# A minibinder against the OmpA-like domain of outer membrane protein 40

The starting design was a 72-residue minibinder lying along a strand and a helix of its target, the OmpA-like domain of outer membrane protein 40 from Porphyromonas gingivalis. All structures and binding outcomes here were computed predictions, not measurements.

Target sequence: PTVTRVVVDNVVYFRINSAKIDRNQEINVYNTAEYAKTNNAPIKVVGYADEKTGTAAYNMKLSERRAKAVAKMLEKYGVSADRITIEWKGSSEQIYEENAWNRIVVMTAAE

Starting binder sequence: QKTKRMSKRETRTLKKMAIRKVKDEELLRRLRRLLKKIPEDGDMKESVKAFAKVMKKIGSKAFPGFSIRVEN

A model of the two together, with the target as the first chain:
């Protein structure tokens, strides 16, 4: 009943209050897109925001914008839209203890 | 399922992803040497084990936000 598969995570880091993908982060999106295309793997894109900046409502919108920006860039790099699933968590989940490190989008490629 | 092999492009992409994370020049040189030993068209499970071993030898802190794993 279990199926063995490879799961690859990568991230895009964002500046405070921003959903712009910095130039130095674009390579992470490009490489994830290349991996996913090579393996015909869907990509899950989940946006986050740090919990110490802004309200929960503000952060929900910010995380959504971040996730959508990354998904759009994945499409620019050739990943079909029907292979991309987008979610956003606002500040309701914090992945890292260091607050600034939660200004991220996580891309997960796994089939 | 039958044993699945990694493609050369897939392996090269994973190596590029790992290299992009390491900033220290000495660690980067060591990372490149260790990654060369990973076959570009090897068995999937063995390749993932090799990546995990290399990343552990370099130190997990060098690869923030990047992981390669096998799930059942």
């Amino acid at each position: 009943p279990t199926v063995t598969r490879v799961v690859v995570d990568n991230v895009v880091y964002f500046r405070i209050n921003s959903a712009k993908i910095d130039r130095n982060q674009e390579i992470n999106v490009y490489n994830t897109a290349e991996y996913a295309k090579t393996n015909n793997a869907p990509i899950k894109v989940v946006g986050y925001a740090d919990e110490k900046t802004g309200t929960a409502a503000y952060n929900m919108k910010l995380s959504e914008r971040r996730a959508k920006a990354v998904a759009k860039m994945l499409e620019k790099y050739g990943v079909s839209a029907d292979r991309i699933t987008i979610e956003w968590k606002g500040s309701s989940e914090q992945i890292y203890e260091e607050n600034a490190w939660n200004r991220i989008v996580v891309m997960t490629a796994a089939e | 399922q039958k044993t699945k092999r990694m493609s050369k492009r897939e392996t090269r992409t994973l190596k590029k992803m790992a290299i992009r994370k390491v900033k220290d020049e000495e660690l980067l040189r060591r990372l490149r040497r260790l990654l060369k030993k990973i076959p570009e068209d090897g068995d999937m499970k063995e390749s993932v084990k090799a990546f995990a071993k290399v990343m552990k030898k370099i130190g997990s802190k060098a690869f923030p936000g990047f992981s390669i794993r096998v799930e059942n």

Binder S67, R69 and E71 paired backbone to backbone with target D9, V7 and R5. The binder's first helix ran along target I27, N31, E34, Y35 and T38, while M44 and V48 of its third helix rested on target V6.

## The pairing strand and nearby loops

Variant G65Q had far lower predicted affinity than the starting design. Binder G65 sat in the loop just before the strand, grazing target V11, Y13 and their neighbors. The variant could not be placed reliably on the target. Glycine may have suited this spot because it needs little room and allows unusual backbone angles.

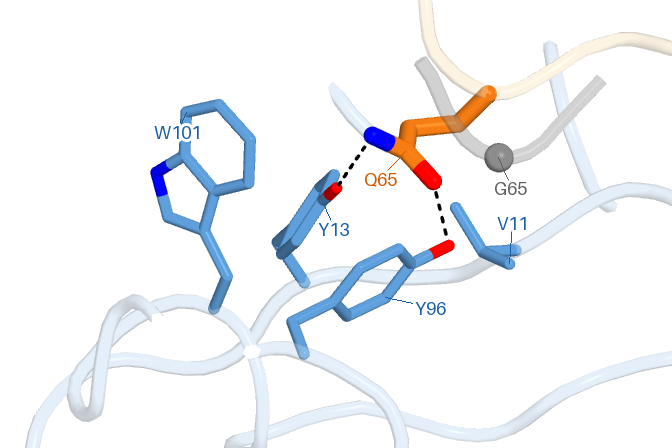
Binder change G65Q near target V11, Y13, Y96 and W101, with the old residue in gray, the new one in orange and the target's residues in blue. Each close-up shows one of several predicted models, with close polar atoms joined by dashes; the text counts only contacts that most of the models share.

When S7Y/I68W was introduced into the starting design, modelled binding was greatly weakened. Binder S7, in a loop, had only brushed target T38, and binder I68, in the strand, lay lightly against target V6, V7 and V8. No dependable bound structure emerged. Either large aromatic ring could have crowded the interface, but their effects were not separated.

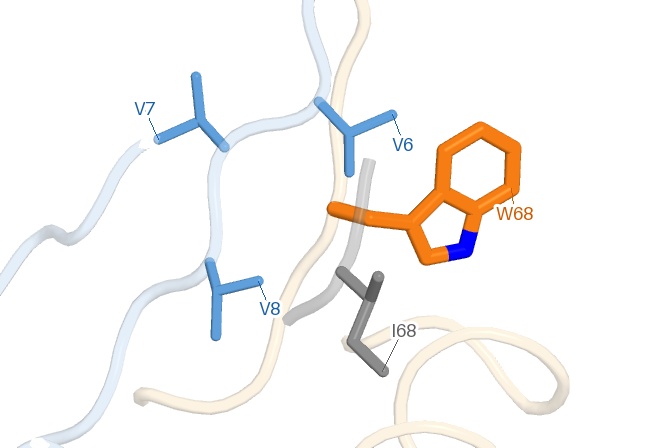
Binder change I68W beside target V6, V7 and V8.

R69F was modelled next, and it appeared to impair binding severely. Besides its backbone pairing, binder R69 had rested on target V7 and formed a salt bridge with target D9. Phenylalanine cannot pair with that negative charge, a plausible reason why no convincing complex was found. The starting design was retained.

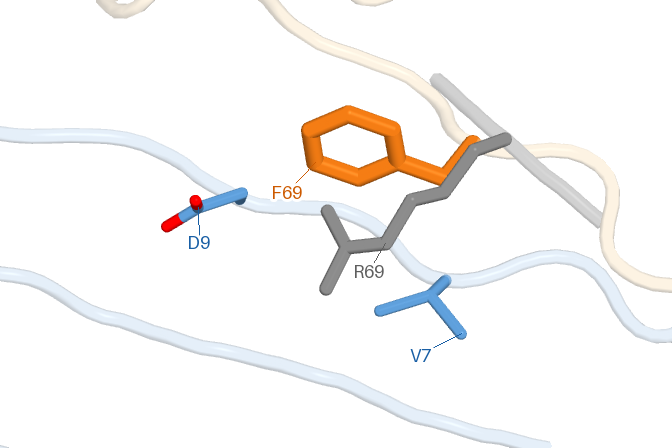
Binder change R69F beside target V7 and D9.

## The first helix and the N-terminal loop

A18L left the binder's predicted hold much tighter, and the variant became the best design so far. Neither alanine nor leucine at this first-helix position touched the target steadily, but contacts shifted elsewhere. Binder M6 and E10 settled against target V6, and binder M17 gained a backbone hydrogen bond to target N31. Packing was lost between binder E10, L14 and M17 and target Y35, V8 and N10, respectively. The larger leucine may have filled space within the binder and reseated the helix.

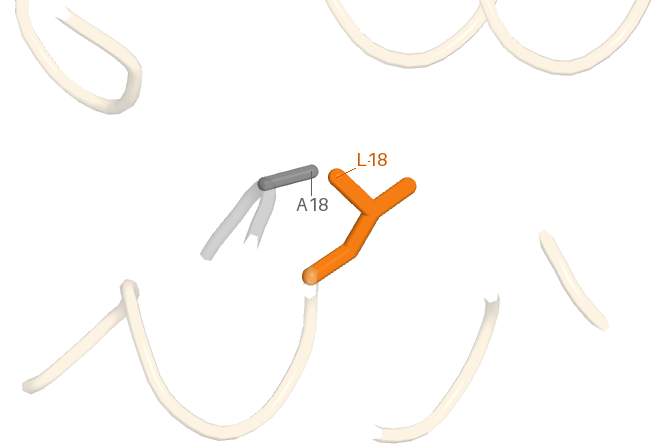
Binder change A18L, with no target residue near enough to be drawn.

With K4Q applied to the A18L design, computed binding stayed flat. Glutamine in this binder loop kept lysine's hydrogen bond to the backbone of target T4, but leaned on target V3 instead of T4. Binder K2 and R9 added hydrogen bonds without evident benefit, and the change was not kept.

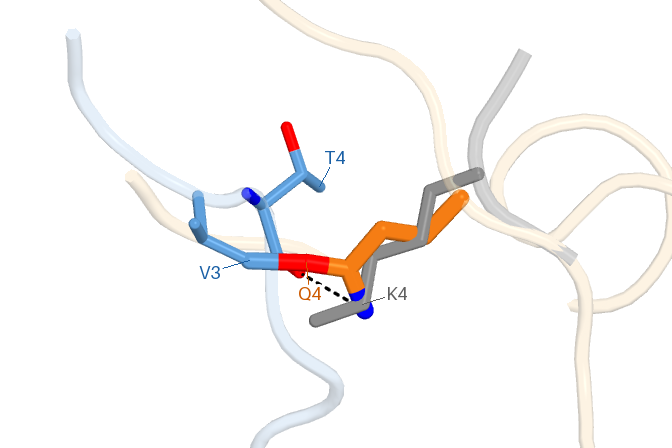
Binder change K4Q beside target V3 and T4.

## The strand and the loop leading into it

Variant P64R/F66L had higher predicted affinity than the A18L design, and both changes were carried forward. Binder R64 lay against target Y13, which proline had only skimmed, whereas L66 gave up most of phenylalanine's contact with target V8 and N10. Between them, binder G65 formed a backbone hydrogen bond with target V11, extending the strand pairing. Binder S67 exchanged a hydrogen bond to target D9 for packing. This variant alone could not assign the gain to either change.

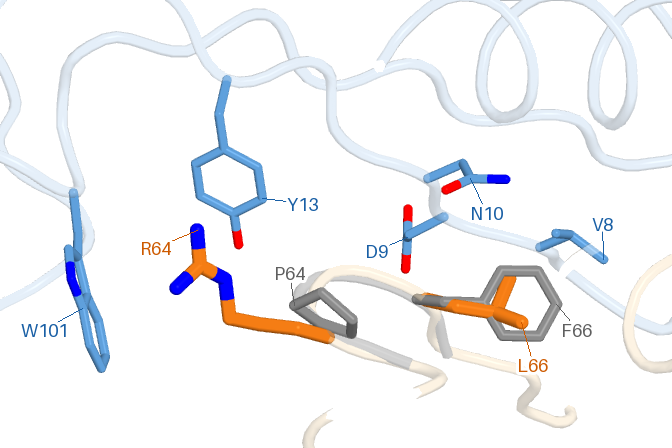
Binder changes P64R/F66L near target V8, D9, N10, Y13 and W101.

When the reversal R64P was introduced into the best design so far, modelled binding was essentially unchanged. Contact with target Y13 faded and binder G65 lost its bond to target V11, while binder K21 reached target I27. Neither lost contact therefore seemed essential with L66 present. The binder kept R64.

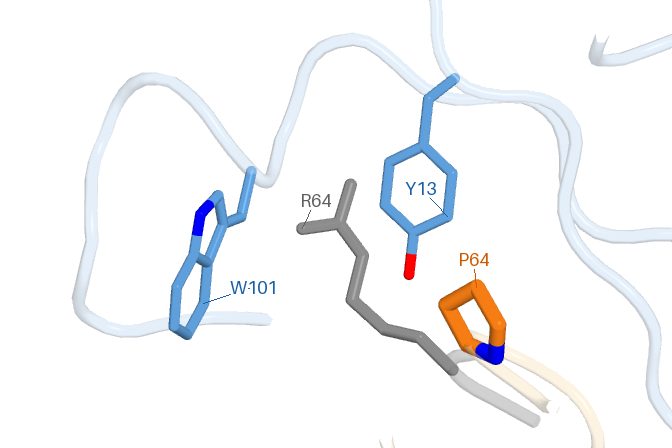
Binder change R64P near target Y13 and W101.

In the model, V70Q appeared to leave binding unaffected. This binder strand position went from grazing target T4 and R5 to resting on T4, and binder N72 gained contact with target T2. The site seemed to tolerate a polar side chain without rewarding it, and valine stayed.

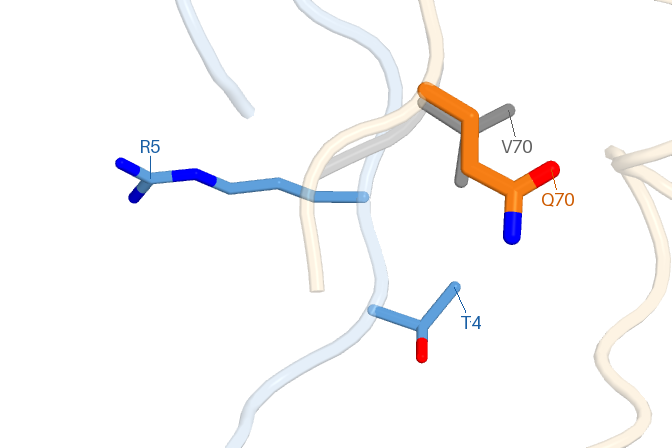
Binder change V70Q beside target T4 and R5.

## The helical face and the adjoining strand

T13S left the predicted hold slightly tighter and was carried forward. In the binder's first helix, threonine had leaned on target Y35; serine instead met target T38 and hydrogen-bonded to target N39. Losing the methyl group may have let the hydroxyl reach this polar end of the target helix.

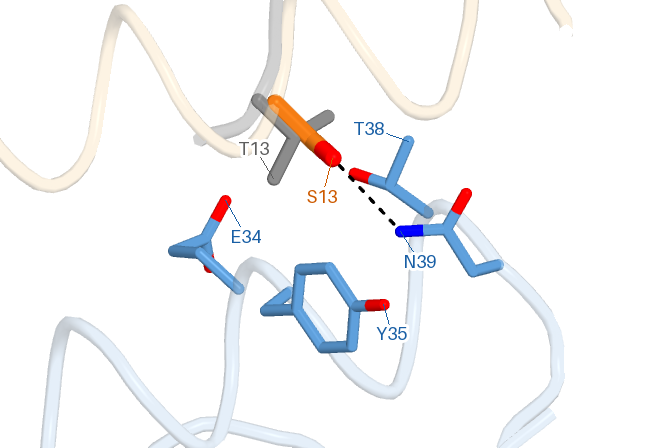
Binder change T13S near target E34, Y35, T38 and N39.

With L66Q applied to the design now carrying S13, computed binding stayed level. Glutamine lay against target N10, which leucine had hardly reached, and binder S67 regained its hydrogen bond to target D9. Binder M6 and M17 lost contact with target V6 and Y35, respectively. Gains and losses may have cancelled, and leucine remained.

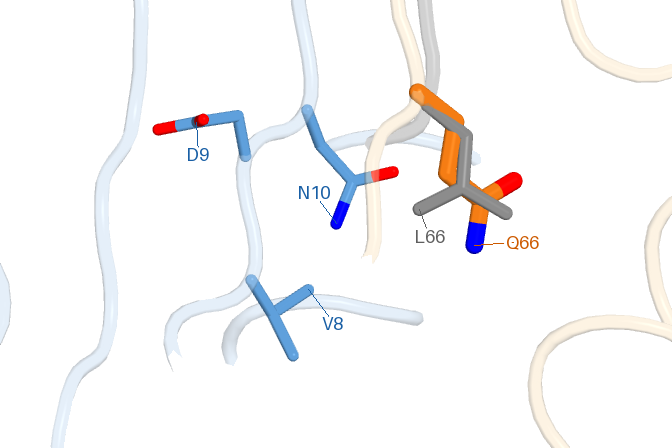
Binder change L66Q beside target V8, D9 and N10.

Variant E10K/R64P had predicted affinity similar to the best design so far and was not kept. Binder E10 had hydrogen-bonded to target Y35 but sat near the like charge of target E111. Lysine made a salt bridge with E111 and touched Y35 without that hydrogen bond. Proline again cost binder G65 its bond to target V11. Since R64P alone had been neutral, correcting the charge apparently added little.

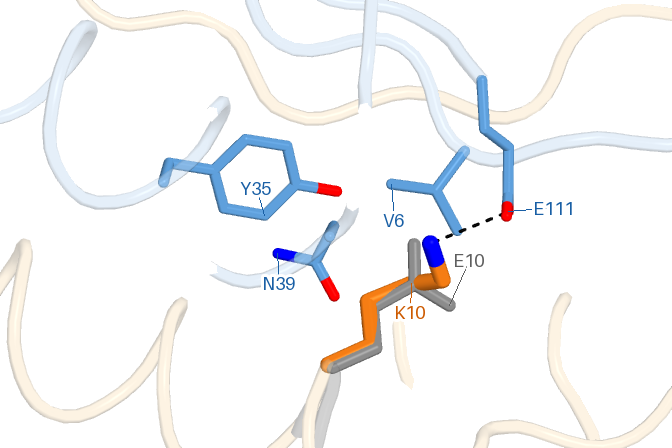
Binder change E10K near target V6, Y35, N39 and E111.

When L14I was introduced, modelled binding hardly moved. Both isomers lay against target Y35 from the binder's first helix, suggesting that the ring accepted either hydrophobic shape. Binder E10 no longer sat close to target E111, again without a gain. Leucine was retained.

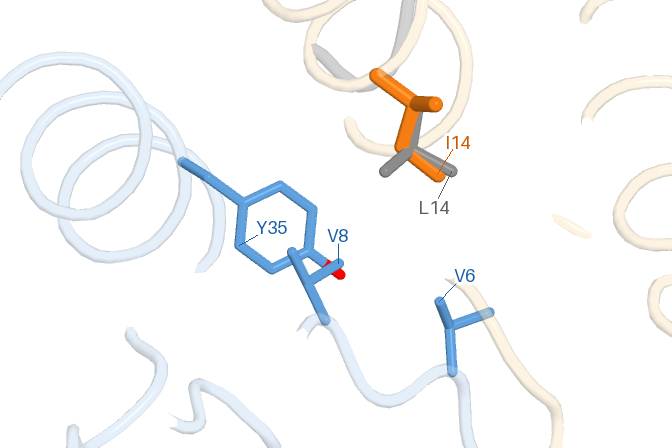
Binder change L14I near target V6, V8 and Y35.

The pair E10I/A52K was modelled and appeared to make little difference to binding. Isoleucine kept glutamate's contact with target V6 but lost those with target Y35 and N39. Binder position 52, in the third helix, had no steady target contact before or after. Binder S13 shifted from target T38 to Y35. Neither change was adopted.

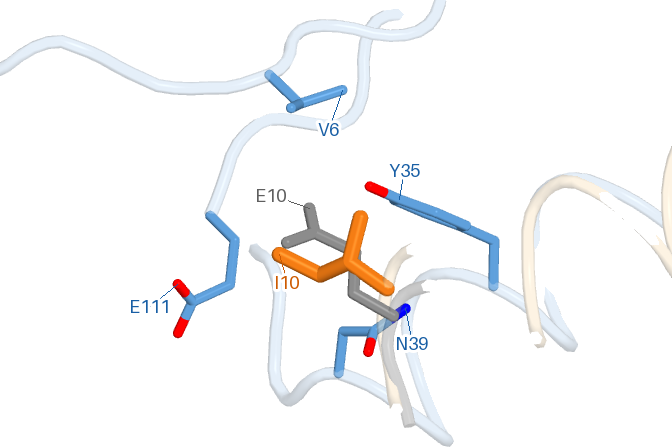
Binder change E10I near target V6, Y35, N39 and E111.

E10A/L66F left the predicted hold about as it was, and was also set aside. Alanine only brushed target N39 and E111, while phenylalanine restored packing against target V8 and N10. Binder K21 and R64 gained hydrogen bonds, but binder G65 lost its bond to target V11 and binder R20 drew away from target I27 and E34. Either the glutamate mattered little or the new contacts made up for it.

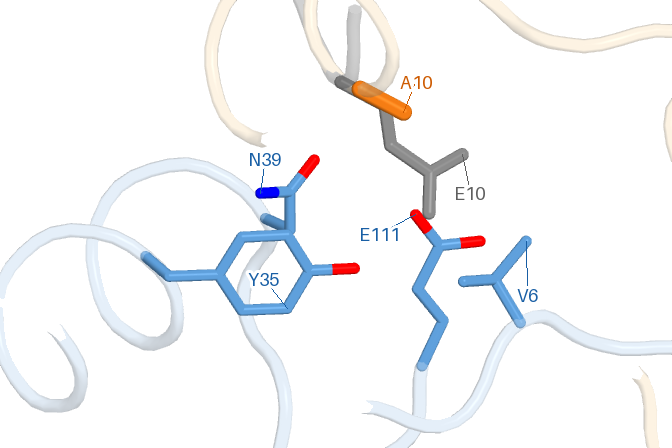
Binder change E10A near target V6, Y35, N39 and E111.

With M17F/R20T applied to the first helix, computed binding fell sharply, and the pair was dropped. Binder R20 had stretched across target I27, Y30, N31 and E34; the short threonine kept only a hydrogen bond to N31. Phenylalanine retained methionine's packing against target V8 and N31 and added N10, but lost Y35 and the backbone bond to N31. Binder E10 also lost target V6, Y35 and N39. Poorer coverage of the target helix was a likely cause, though neither change was tested alone.

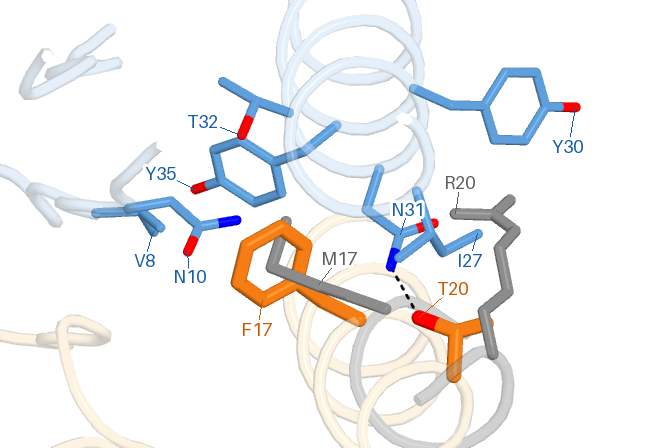
Binder changes M17F/R20T near target V8, N10, I27, Y30, N31 and Y35.

## The whole interface

The best design overall carried T13S/A18L/P64R/F66L. Its interface was confidently modelled and its predicted binding was far better than at the start, with A18L giving the largest step.

Final binder sequence: QKTKRMSKRETRSLKKMLIRKVKDEELLRRLRRLLKKIPEDGDMKESVKAFAKVMKKIGSKAFRGLSIRVEN

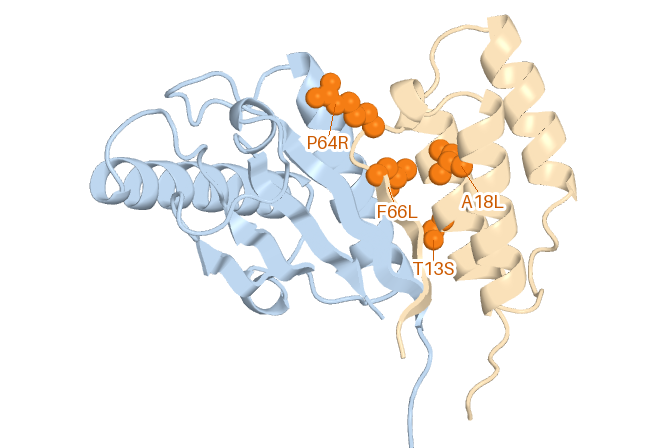
The final complex, with the target in pale blue, the binder in pale orange and the side chains that differ from the start as orange spheres.

The predictions favored a binder that paired with the target strand while covering the neighboring helix. Along the strand, this meant backbone pairing through binder S67, R69 and E71, a positive side chain at 69 facing target D9, and glycine at 65. Binder E71 also formed a salt bridge with target R5, though it was never varied. In the first helix, the favored design had leucine at 18 away from the target, a small hydroxyl side chain at 13, an aliphatic one at 14, and the long, flexible M17 and R20 around target N31.

Binder positions 4, 10, 64, 66 and 70 tolerated different chemistries, and extra contacts there did not reliably improve predicted binding. The predictions argued against glutamine at 65, phenylalanine at 69, and the pairs S7Y/I68W and M17F/R20T.